The binder is an antibody Fv, with residues numbered sequentially along each chain. Its starting sequence was: VH: QVQLVQSGAEVKKPGASVKVSCKASGYTFTDRYIHWVRQAPGQGLEYMGWIKPKDGTTNYAQKFQGRVTMTRDTSISTVYMEVRRLRSDDTAVYYCATSDAPLSVWGQGTLVTVSS VL: DIVMTQSPSSLSASVGDRVTITCRASQNIMLDLHWYQHEPGKAPKLLIYAADVLDGGVTSRFSGSGSGTDFTLTISTLQPEDFATYYCLQFYKNSVTFGGGTKVDIK
The target is a DUF4314 domain-containing protein: MKPISKERLAHLRKQYPAGARVQLLWMDDMQAPPTGTKGTVWGVDDTGSIMVQWDNGSSLNVVYGIDSCKVIDEKSREEA

Predicted starting complex, target first:
Amino acid sequence: MKPISKERLAHLRKQYPAGARVQLLWMDDMQAPPTGTKGTVWGVDDTGSIMVQWDNGSSLNVVYGIDSCKVIDEKSREEA
Amino acid sequence: QVQLVQSGAEVKKPGASVKVSCKASGYTFTDRYIHWVRQAPGQGLEYMGWIKPKDGTTNYAQKFQGRVTMTRDTSISTVYMEVRRLRSDDTAVYYCATSDAPLSVWGQGTLVTVSS
Amino acid sequence: DIVMTQSPSSLSASVGDRVTITCRASQNIMLDLHWYQHEPGKAPKLLIYAADVLDGGVTSRFSGSGSGTDFTLTISTLQPEDFATYYCLQFYKNSVTFGGGTKVDIK
Repeated sequence: MKPISKERLAHLRKQYPAGARVQLLWMDDMQAPPTGTKGTVWGVDDTGSIMVQWDNGSSLNVVYGIDSCKVIDEKSREEA
Repeated sequence: QVQLVQSGAEVKKPGASVKVSCKASGYTFTDRYIHWVRQAPGQGLEYMGWIKPKDGTTNYAQKFQGRVTMTRDTSISTVYMEVRRLRSDDTAVYYCATSDAPLSVWGQGTLVTVSS
Repeated sequence: DIVMTQSPSSLSASVGDRVTITCRASQNIMLDLHWYQHEPGKAPKLLIYAADVLDGGVTSRFSGSGSGTDFTLTISTLQPEDFATYYCLQFYKNSVTFGGGTKVDIK
């Protein structure tokens, strides 16, 4: 896997701040939560992987360049 | 530039085996699963299974358990899919696909014809 | 075992028509529903993944909707190149099943 640039890493950290709510679009791992699972970002590591606590209990990362998710605006995060 | 290139068409007799290759390029071969799908004449798409090139782990759809073997050679970025004990109803176009988005890039297909 | 019931199995339409194709899953598959176009003699082409996300380079005439068990593919203005067979695929919890397909023929 090619190293992530400092510029892209900074962009990802802005896009996926800790506490952001995300929804999984695709994860290339047969142990992945289902597409559509929601979760909360707790960071972006130095490889560019988005670290997520998924609502189903999984903690698998969204791996830079392989997996994808989208930031969502979810009413339930106001209640947490 | 992700590309999958498959081996050429094959004609086989019932009872024989066929081994179709799928060579990947344009990405890090060990980063993504390779899936196999076939289509018999006049039929829909039929999922066969996957291989994880990083460690060679496989999972086969129930219909193909015991007759299908998938292997890989990481040194040439190639996956192989073998169907044993061929029957006439195994006549189909066989496709490999990557999991970049769910099966977003497909090989060109390999026609396997099984006839007496 | 997740059964995907795709309907209709075939339809006839004219250039310019709006076409709607549905898939129903036998259980909740969340958003793990993906749509493919398949022309004879070509490899299948991913159109939409995660129920409603358009794959890169795919014309915006295609759209998807739905969640859970009921999903829809829509072609807003049918073009000559859209006469093909369309398949849904579910990928829920390491279970992979195609729908039976919908053949879209010229009227």

The site on the target combines strand residues Q23, L25, W26, G36, T37 and S68 with loop residues D28, D29, M30, P34, T35 and I66. It therefore offers exposed hydrophobic surface, chiefly W26 and M30, next to the acidic pair D28 and D29. In the starting model, the heavy chain covered W26, D28, D29 and M30, while the light chain covered L25, W26, M30 and the P34 to G36 stretch. All structures and outcomes below were computed by a prediction model, and none has been tested by experiment.

The first step combined the heavy-chain mutation Y33E with the light-chain mutation F91E. Heavy-chain Y33 had packed against the target's D28, D29 and M30 and hydrogen-bonded to the M30 backbone; light-chain F91 had packed against W26 and M30. Binding of the target after Y33E and F91E was predicted to deteriorate sharply, and the starting design remained the running best. Neither glutamate could be placed reliably. A likely reason is that both mutations replaced an aromatic ring with negative charge near an acidic patch.

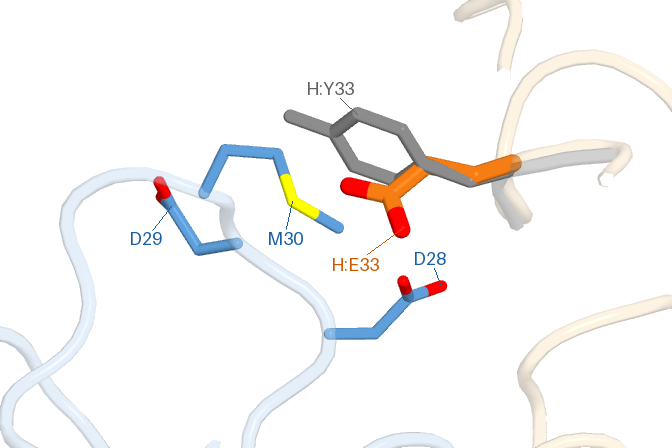
Heavy-chain Y33E laid onto the earlier design's pose, with the old side chain in gray, the new one in orange and target residues D28, D29 and M30 in blue. These views use one predicted model apiece and draw its polar contacts as dashes; some don't hold up in repeat predictions, and the text doesn't count them.

The second step made the light-chain mutation F91R, again replacing the ring that lay on the target's W26 and M30. Incorporating F91R was predicted not to alter affinity appreciably, so it was not carried forward. R91 still packed against W26 and M30 and added a hydrogen bond to the M27 backbone. Light-chain H34 gained contact with W26, while heavy-chain D100 lost its backbone hydrogen bond there. Arginine's long side chain probably made up for the missing ring.

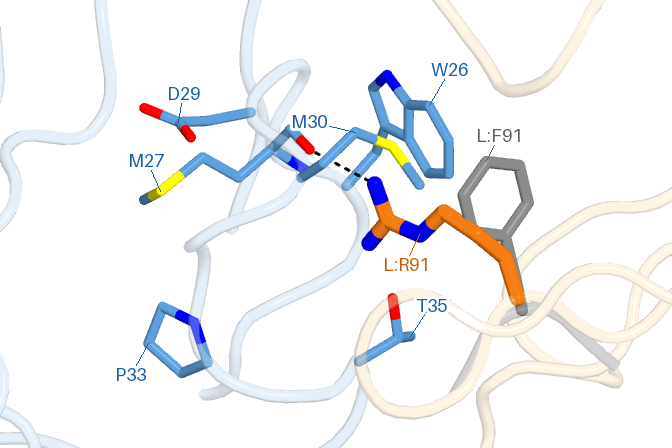
Light-chain F91R near target residues W26, M27 and M30.

The third step paired two heavy-chain mutations, T28N and P102V. T28 had no steady target contact, whereas P102 packed against the target's W26. So here is the deal with the T28N and P102V variant: it was predicted to bind the target far worse, and it was dropped. Neither new residue was placed reliably, so the contacts do not explain the loss or show which mutation caused it.

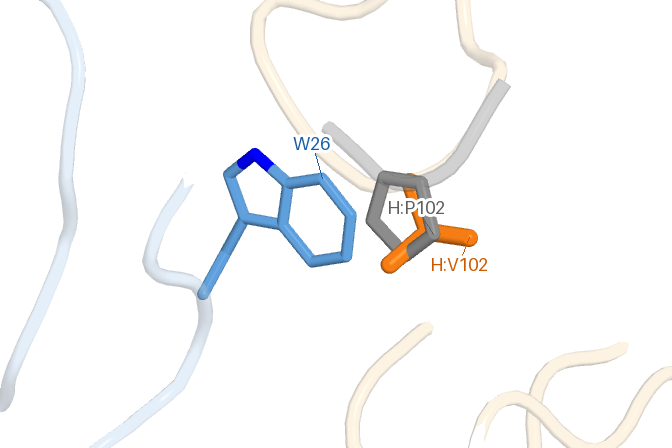
Heavy-chain P102V beside target residue W26.

The fourth step made the light-chain mutation D32G, at a position where the aspartate had packed against the target's T35. With D32G in this binder, predicted binding went up, and the mutation became part of the running best. G32 itself barely reached T35. The new contacts were on the heavy chain: T28 hydrogen-bonded to the M1 backbone, and R32 hydrogen-bonded to the G65 backbone and packed against I66. The D100 backbone bond to W26 was lost. Removing a charge that had no charged partner may have helped, but the local contacts do not fully account for the gain.

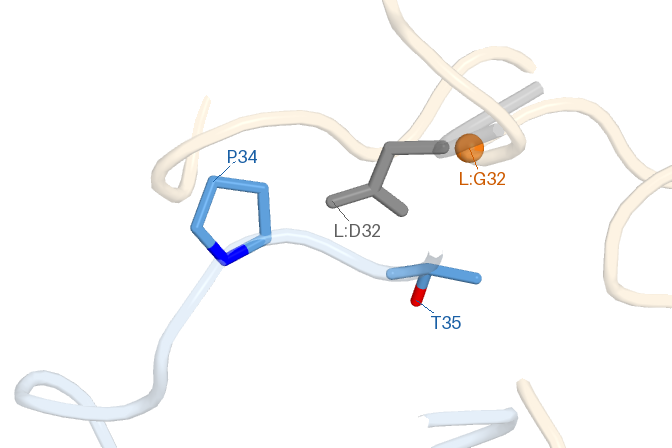
Light-chain D32G near target residues P34 and T35.

The fifth step combined heavy-chain W50L and A101W. W50 had packed against the target's M30, and A101 had only grazed W26. Together, W50L and A101W were likely a setback, with weaker predicted binding, and were not kept. L50 made no steady contact, W101 packed against S68, and heavy-chain T57 moved onto M30. Heavy-chain R32 lost its contacts with G65 and I66. Leucine, smaller than tryptophan, was probably too short to cover M30.

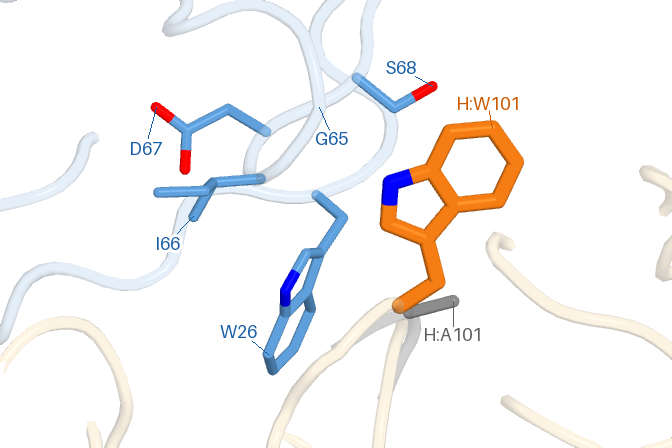
Heavy-chain A101W near target residues W26, I66 and S68.

The sixth step combined heavy-chain S99G with light-chain M30S. S99 had formed a backbone hydrogen bond to the target's W26 and a side-chain hydrogen bond to D28; light-chain M30 had packed against P34 and G36. Binding of the target after S99G and M30S was predicted to deteriorate, and the running best stood. G99 barely touched W26, while S30 hydrogen-bonded to the T35 backbone. Heavy-chain R32 lost G65 and I66, and heavy-chain Y33 lost its packing on the target's M30. Glycine has no hydroxyl with which to replace the D28 bond, which may be part of the cause.

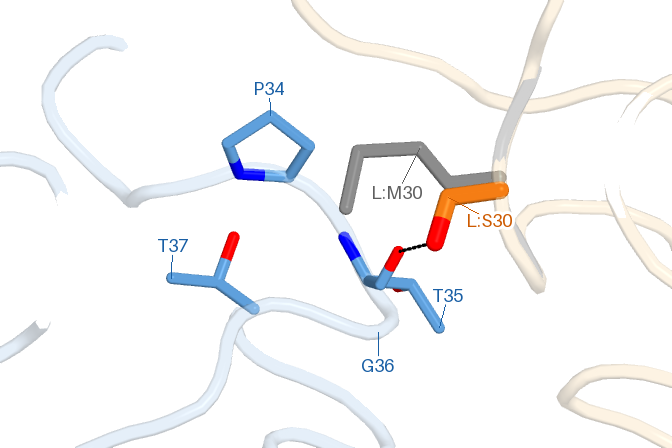
Light-chain M30S near target residues P34, T35 and G36.

The seventh step combined heavy-chain Y33L with light-chain L31I. Y33 packed against the target's D28 and M30 and hydrogen-bonded to both, using its backbone for D28 and its side chain for the M30 backbone. L31 packed against Q23, T35 and G36 and shared a backbone-to-backbone bond with T35. Incorporating Y33L and L31I was predicted to reduce affinity, and neither was retained. L33 kept its D28 contacts but lost M30; I31 kept its packing but lost the T35 bond. R32 again lost G65 and I66. Leucine's lack of a hydroxyl and an aromatic ring plausibly contributed.

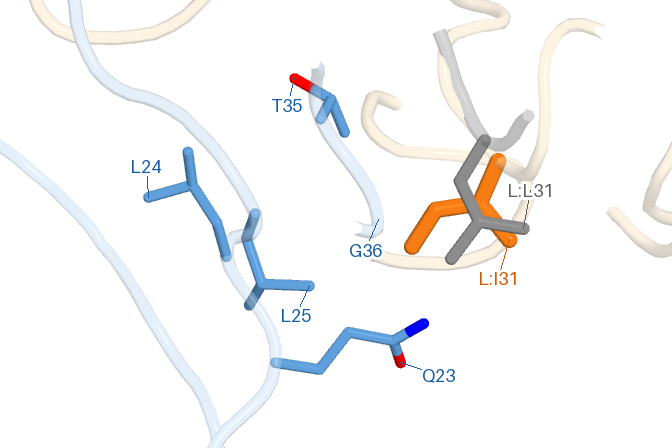
Light-chain L31I near target residues Q23, T35 and G36.

The eighth step joined heavy-chain A101W to light-chain N94Y. Both original residues made only marginal contact, A101 with the target's W26 and N94 with M30. The deal with the A101W and N94Y variant was that it was predicted to bind the target far worse, so the running best was unchanged. Neither new side chain was placed reliably. Two bulky rings may have been more than the interface could accommodate, though their separate effects are unknown.

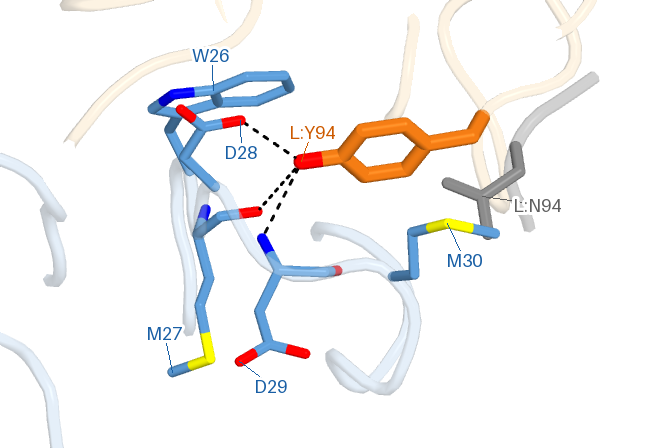
Light-chain N94Y near target residues D28, D29 and M30.

The ninth step combined two light-chain mutations, I29T and F91V. I29 barely touched the target's T35, while F91 packed against W26. With I29T and F91V in this binder, predicted binding went down steeply, and both were discarded. T29 still grazed T35, but V91 had no steady contact, the whole pose shifted, and heavy-chain R32 lost I66. Valine is smaller than phenylalanine and has no ring to set against W26, a probable factor.

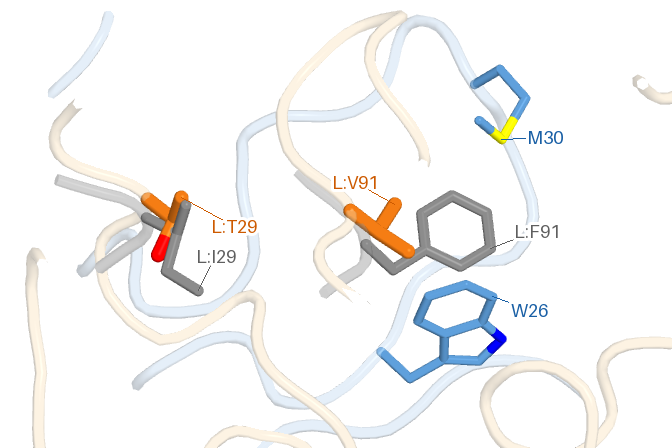
Light-chain I29T and F91V, with target residues W26 and M30.

The tenth step combined heavy-chain T28V with light-chain F91Y. T28 had hydrogen-bonded to the target's M1 backbone, and F91 had packed against W26. The T28V and F91Y pair was likely a wash, with comparable predicted binding, and was not carried forward. V28 lost the M1 bond, while Y91 stayed on W26 and hydrogen-bonded to D28. Heavy-chain H35 and S99 also gained contact with D28, but heavy-chain Y33 lost its packing on M30. These gains and losses may have offset one another.

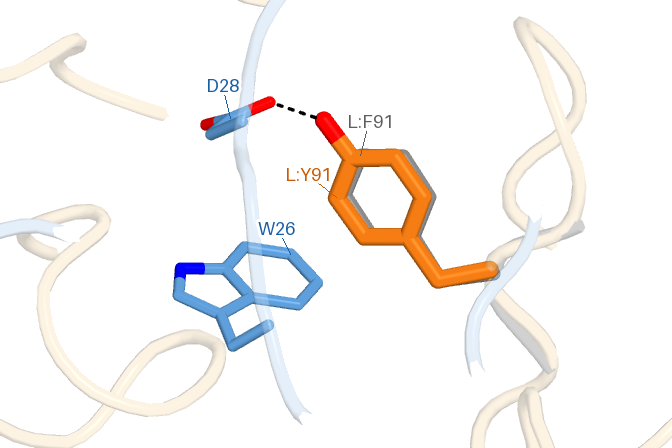
Light-chain F91Y beside target residues W26 and D28.

The eleventh step made two neighboring heavy-chain mutations, D100I and A101G. D100 had grazed the target's W26 and I66, and A101 had grazed W26. Binding of the target after D100I and A101G was predicted to improve, and both joined D32G in the running best. I100 packed against M1 and I66, while G101 formed backbone hydrogen bonds with W26 and I66. Heavy-chain R32 exchanged its G65 bond for a salt bridge with D67, and H35 and S99 gained contact with D28. Heavy-chain T28 lost M1. Isoleucine probably suits hydrophobic M1 and I66 better than a charged aspartate, but the two mutations were never separated.

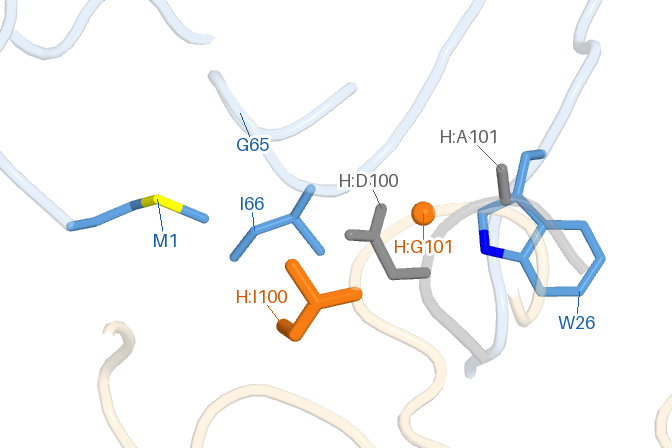
Heavy-chain D100I and A101G near target residues M1, W26 and I66.

The twelfth step combined light-chain F91W with S95N. F91 packed against the target's W26 and D28, while S95 had no steady contact. Incorporating F91W and S95N was predicted to leave affinity about the same, so the running best stayed as it was. W91 packed against W26 and M30, and N95 remained without contact. Heavy-chain R32 switched its salt bridge from D67 to D28, while H35 and S99 lost contacts with D28. The larger ring kept the aromatic character of the site, which may explain why nothing was lost.

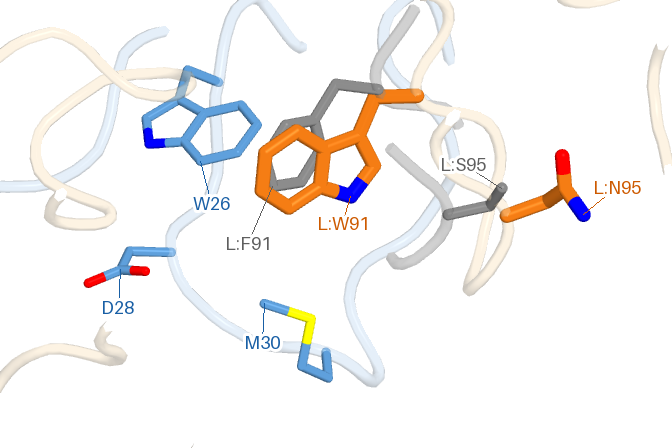
Light-chain F91W and S95N, with target residues W26, D28 and M30.

The thirteenth step tested light-chain S95N alone, at the same contact-free position. The S95N variant was predicted to bind the target about the same, and the mutation was not adopted. N95 also made no steady contact, consistent with a position that matters little to the interface.

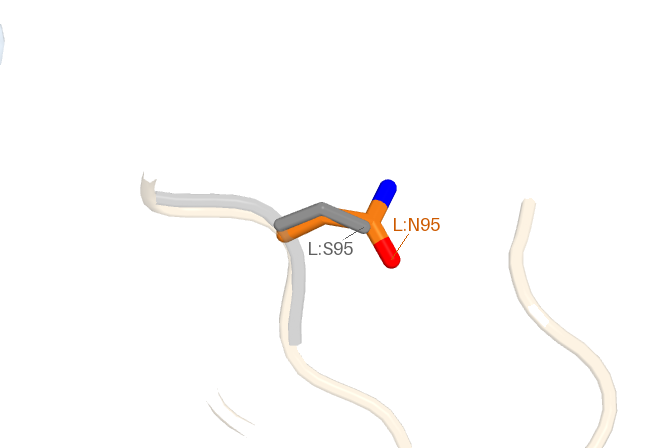
Light-chain S95N, with no target residue close enough to be drawn.

The fourteenth step made the light-chain mutation N94D, where the asparagine had grazed the target's D29 and M30. With N94D in this binder, predicted binding went down, and the mutation was rejected. D94 made no steady contact. Placing a negative charge near acidic D29 is the likely problem.

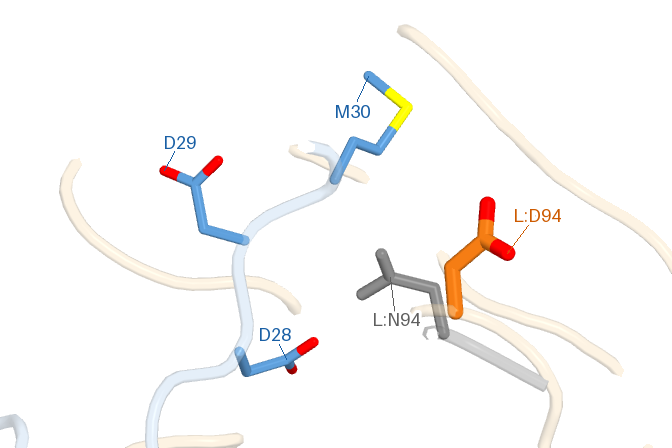
Light-chain N94D near target residues D28, D29 and M30.

The fifteenth step made the light-chain mutation A50M, replacing an alanine that packed against the target's L25. A50M was likely a serious setback, with far weaker predicted binding, and was not kept. M50 could not be placed reliably. Methionine suits a hydrophobic neighbor in principle, so its greater size is the more probable difficulty.

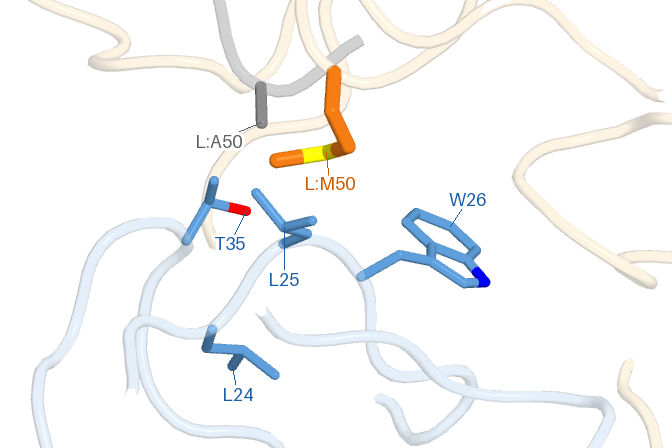
Light-chain A50M near target residues L25, W26 and T35.

The sixteenth step combined heavy-chain Y27F with light-chain F91W. Y27 barely touched the target's M1, and F91 packed against W26 and D28. Binding of the target after Y27F and F91W was predicted to improve, and both entered the running best. F27 made no steady contact, while W91 packed against W26 and M30. R32 again moved its salt bridge from D67 to D28, H35 and S99 lost contacts with D28, and light-chain Y49 newly packed against W26. More aromatic cover on W26 may have helped. However, F91W with S95N had brought no gain, and Y27F was never tested alone, so the credit cannot be assigned.

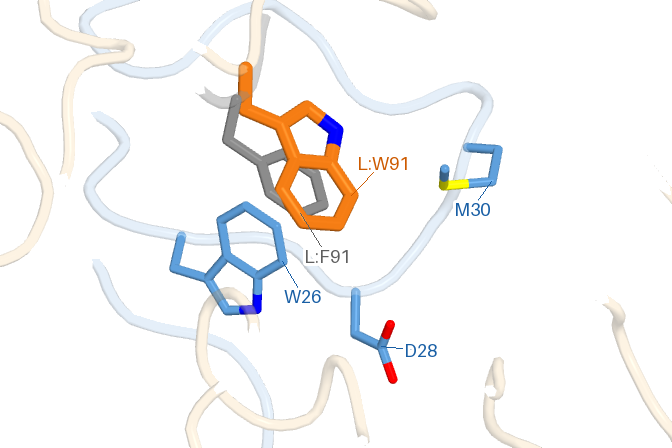
Light-chain F91W near target residues W26, D28 and M30.

The seventeenth step made the light-chain mutation Y92G, removing a tyrosine that packed against the target's P34. Incorporating Y92G was predicted to reduce affinity greatly, and the running best was retained. G92 had no steady contact, and neighboring contacts went too: Y49 with W26 and K93 with P34. Glycine has no side chain with which to cover P34.

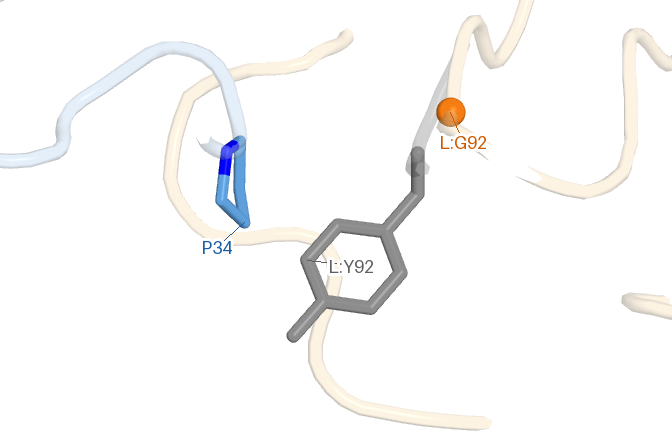
Light-chain Y92G beside target residue P34.

The eighteenth step combined heavy-chain I100P with light-chain G32P. I100 now only grazed the target's W26 and D28, and G32 grazed T35. The I100P and G32P variant was predicted to bind the target far worse, and neither mutation was accepted. Neither proline was placed reliably. Proline's rigidity may have disturbed one or both loops, but the contacts cannot show which.

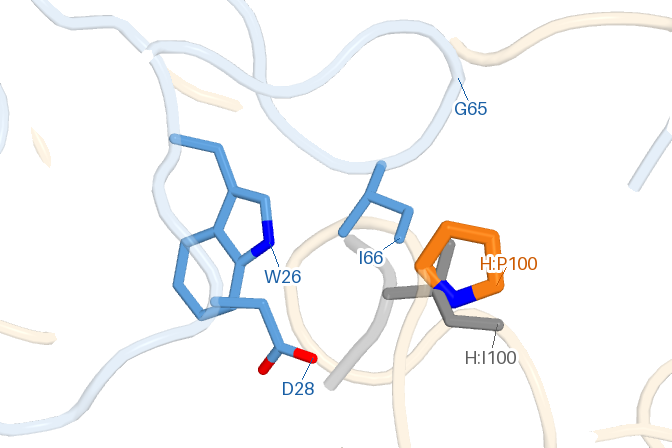
Heavy-chain I100P near target residues W26, D28 and I66.

The overall best was therefore the design from the sixteenth step, carrying heavy-chain Y27F, D100I and A101G and light-chain D32G and F91W. Its predicted binding was far better than that of the starting design. Its sequence was: VH: QVQLVQSGAEVKKPGASVKVSCKASGFTFTDRYIHWVRQAPGQGLEYMGWIKPKDGTTNYAQKFQGRVTMTRDTSISTVYMEVRRLRSDDTAVYYCATSIGPLSVWGQGTLVTVSS VL: DIVMTQSPSSLSASVGDRVTITCRASQNIMLGLHWYQHEPGKAPKLLIYAADVLDGGVTSRFSGSGSGTDFTLTISTLQPEDFATYYCLQWYKNSVTFGGGTKVDIK

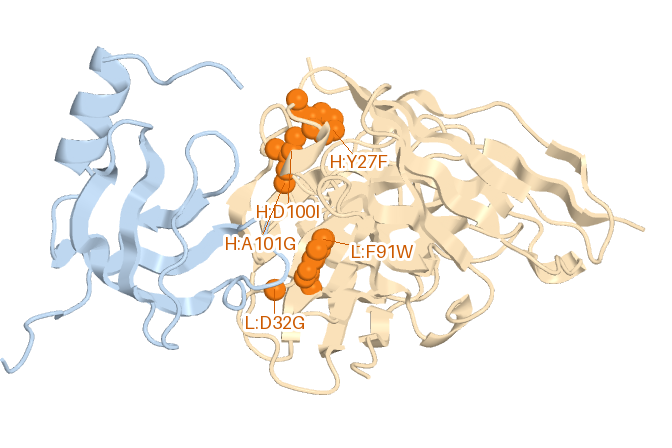
The whole final complex, with the target in pale blue, the binder in pale orange and the side chains that differ from the start as orange spheres.

For this target, the predictions favor aromatic cover over W26 and M30, with polar or positively charged groups facing the acidic residues. At light-chain 91, tryptophan, tyrosine and phenylalanine all served and arginine was tolerated, while the variants containing glutamate or valine fared much worse. Heavy-chain Y33 and W50 appear worth keeping for M30, and S99 for W26 and D28, although their replacements were tested only in pairs. Heavy-chain R32 was never varied, but its salt bridge with D28 or D67 suggests a useful positive charge.

On the light chain, Y92 has the clearest support: its loss alone was costly. Position 50 favors a small residue against L25, and position 94 disfavors aspartate. M30 and L31 cover the P34 to G36 stretch, though evidence for their exact side chains is confounded by paired mutations. Glycine improved on aspartate at light-chain 32. At heavy-chain 100 and 101, isoleucine followed by glycine was favored as a pair, whereas both variants with tryptophan at 101 did worse. Heavy-chain P102 is best left in place, with less certainty. The predictions advise against added negative charge near D28 and D29, bulk in tight positions, and proline in the contacting loops.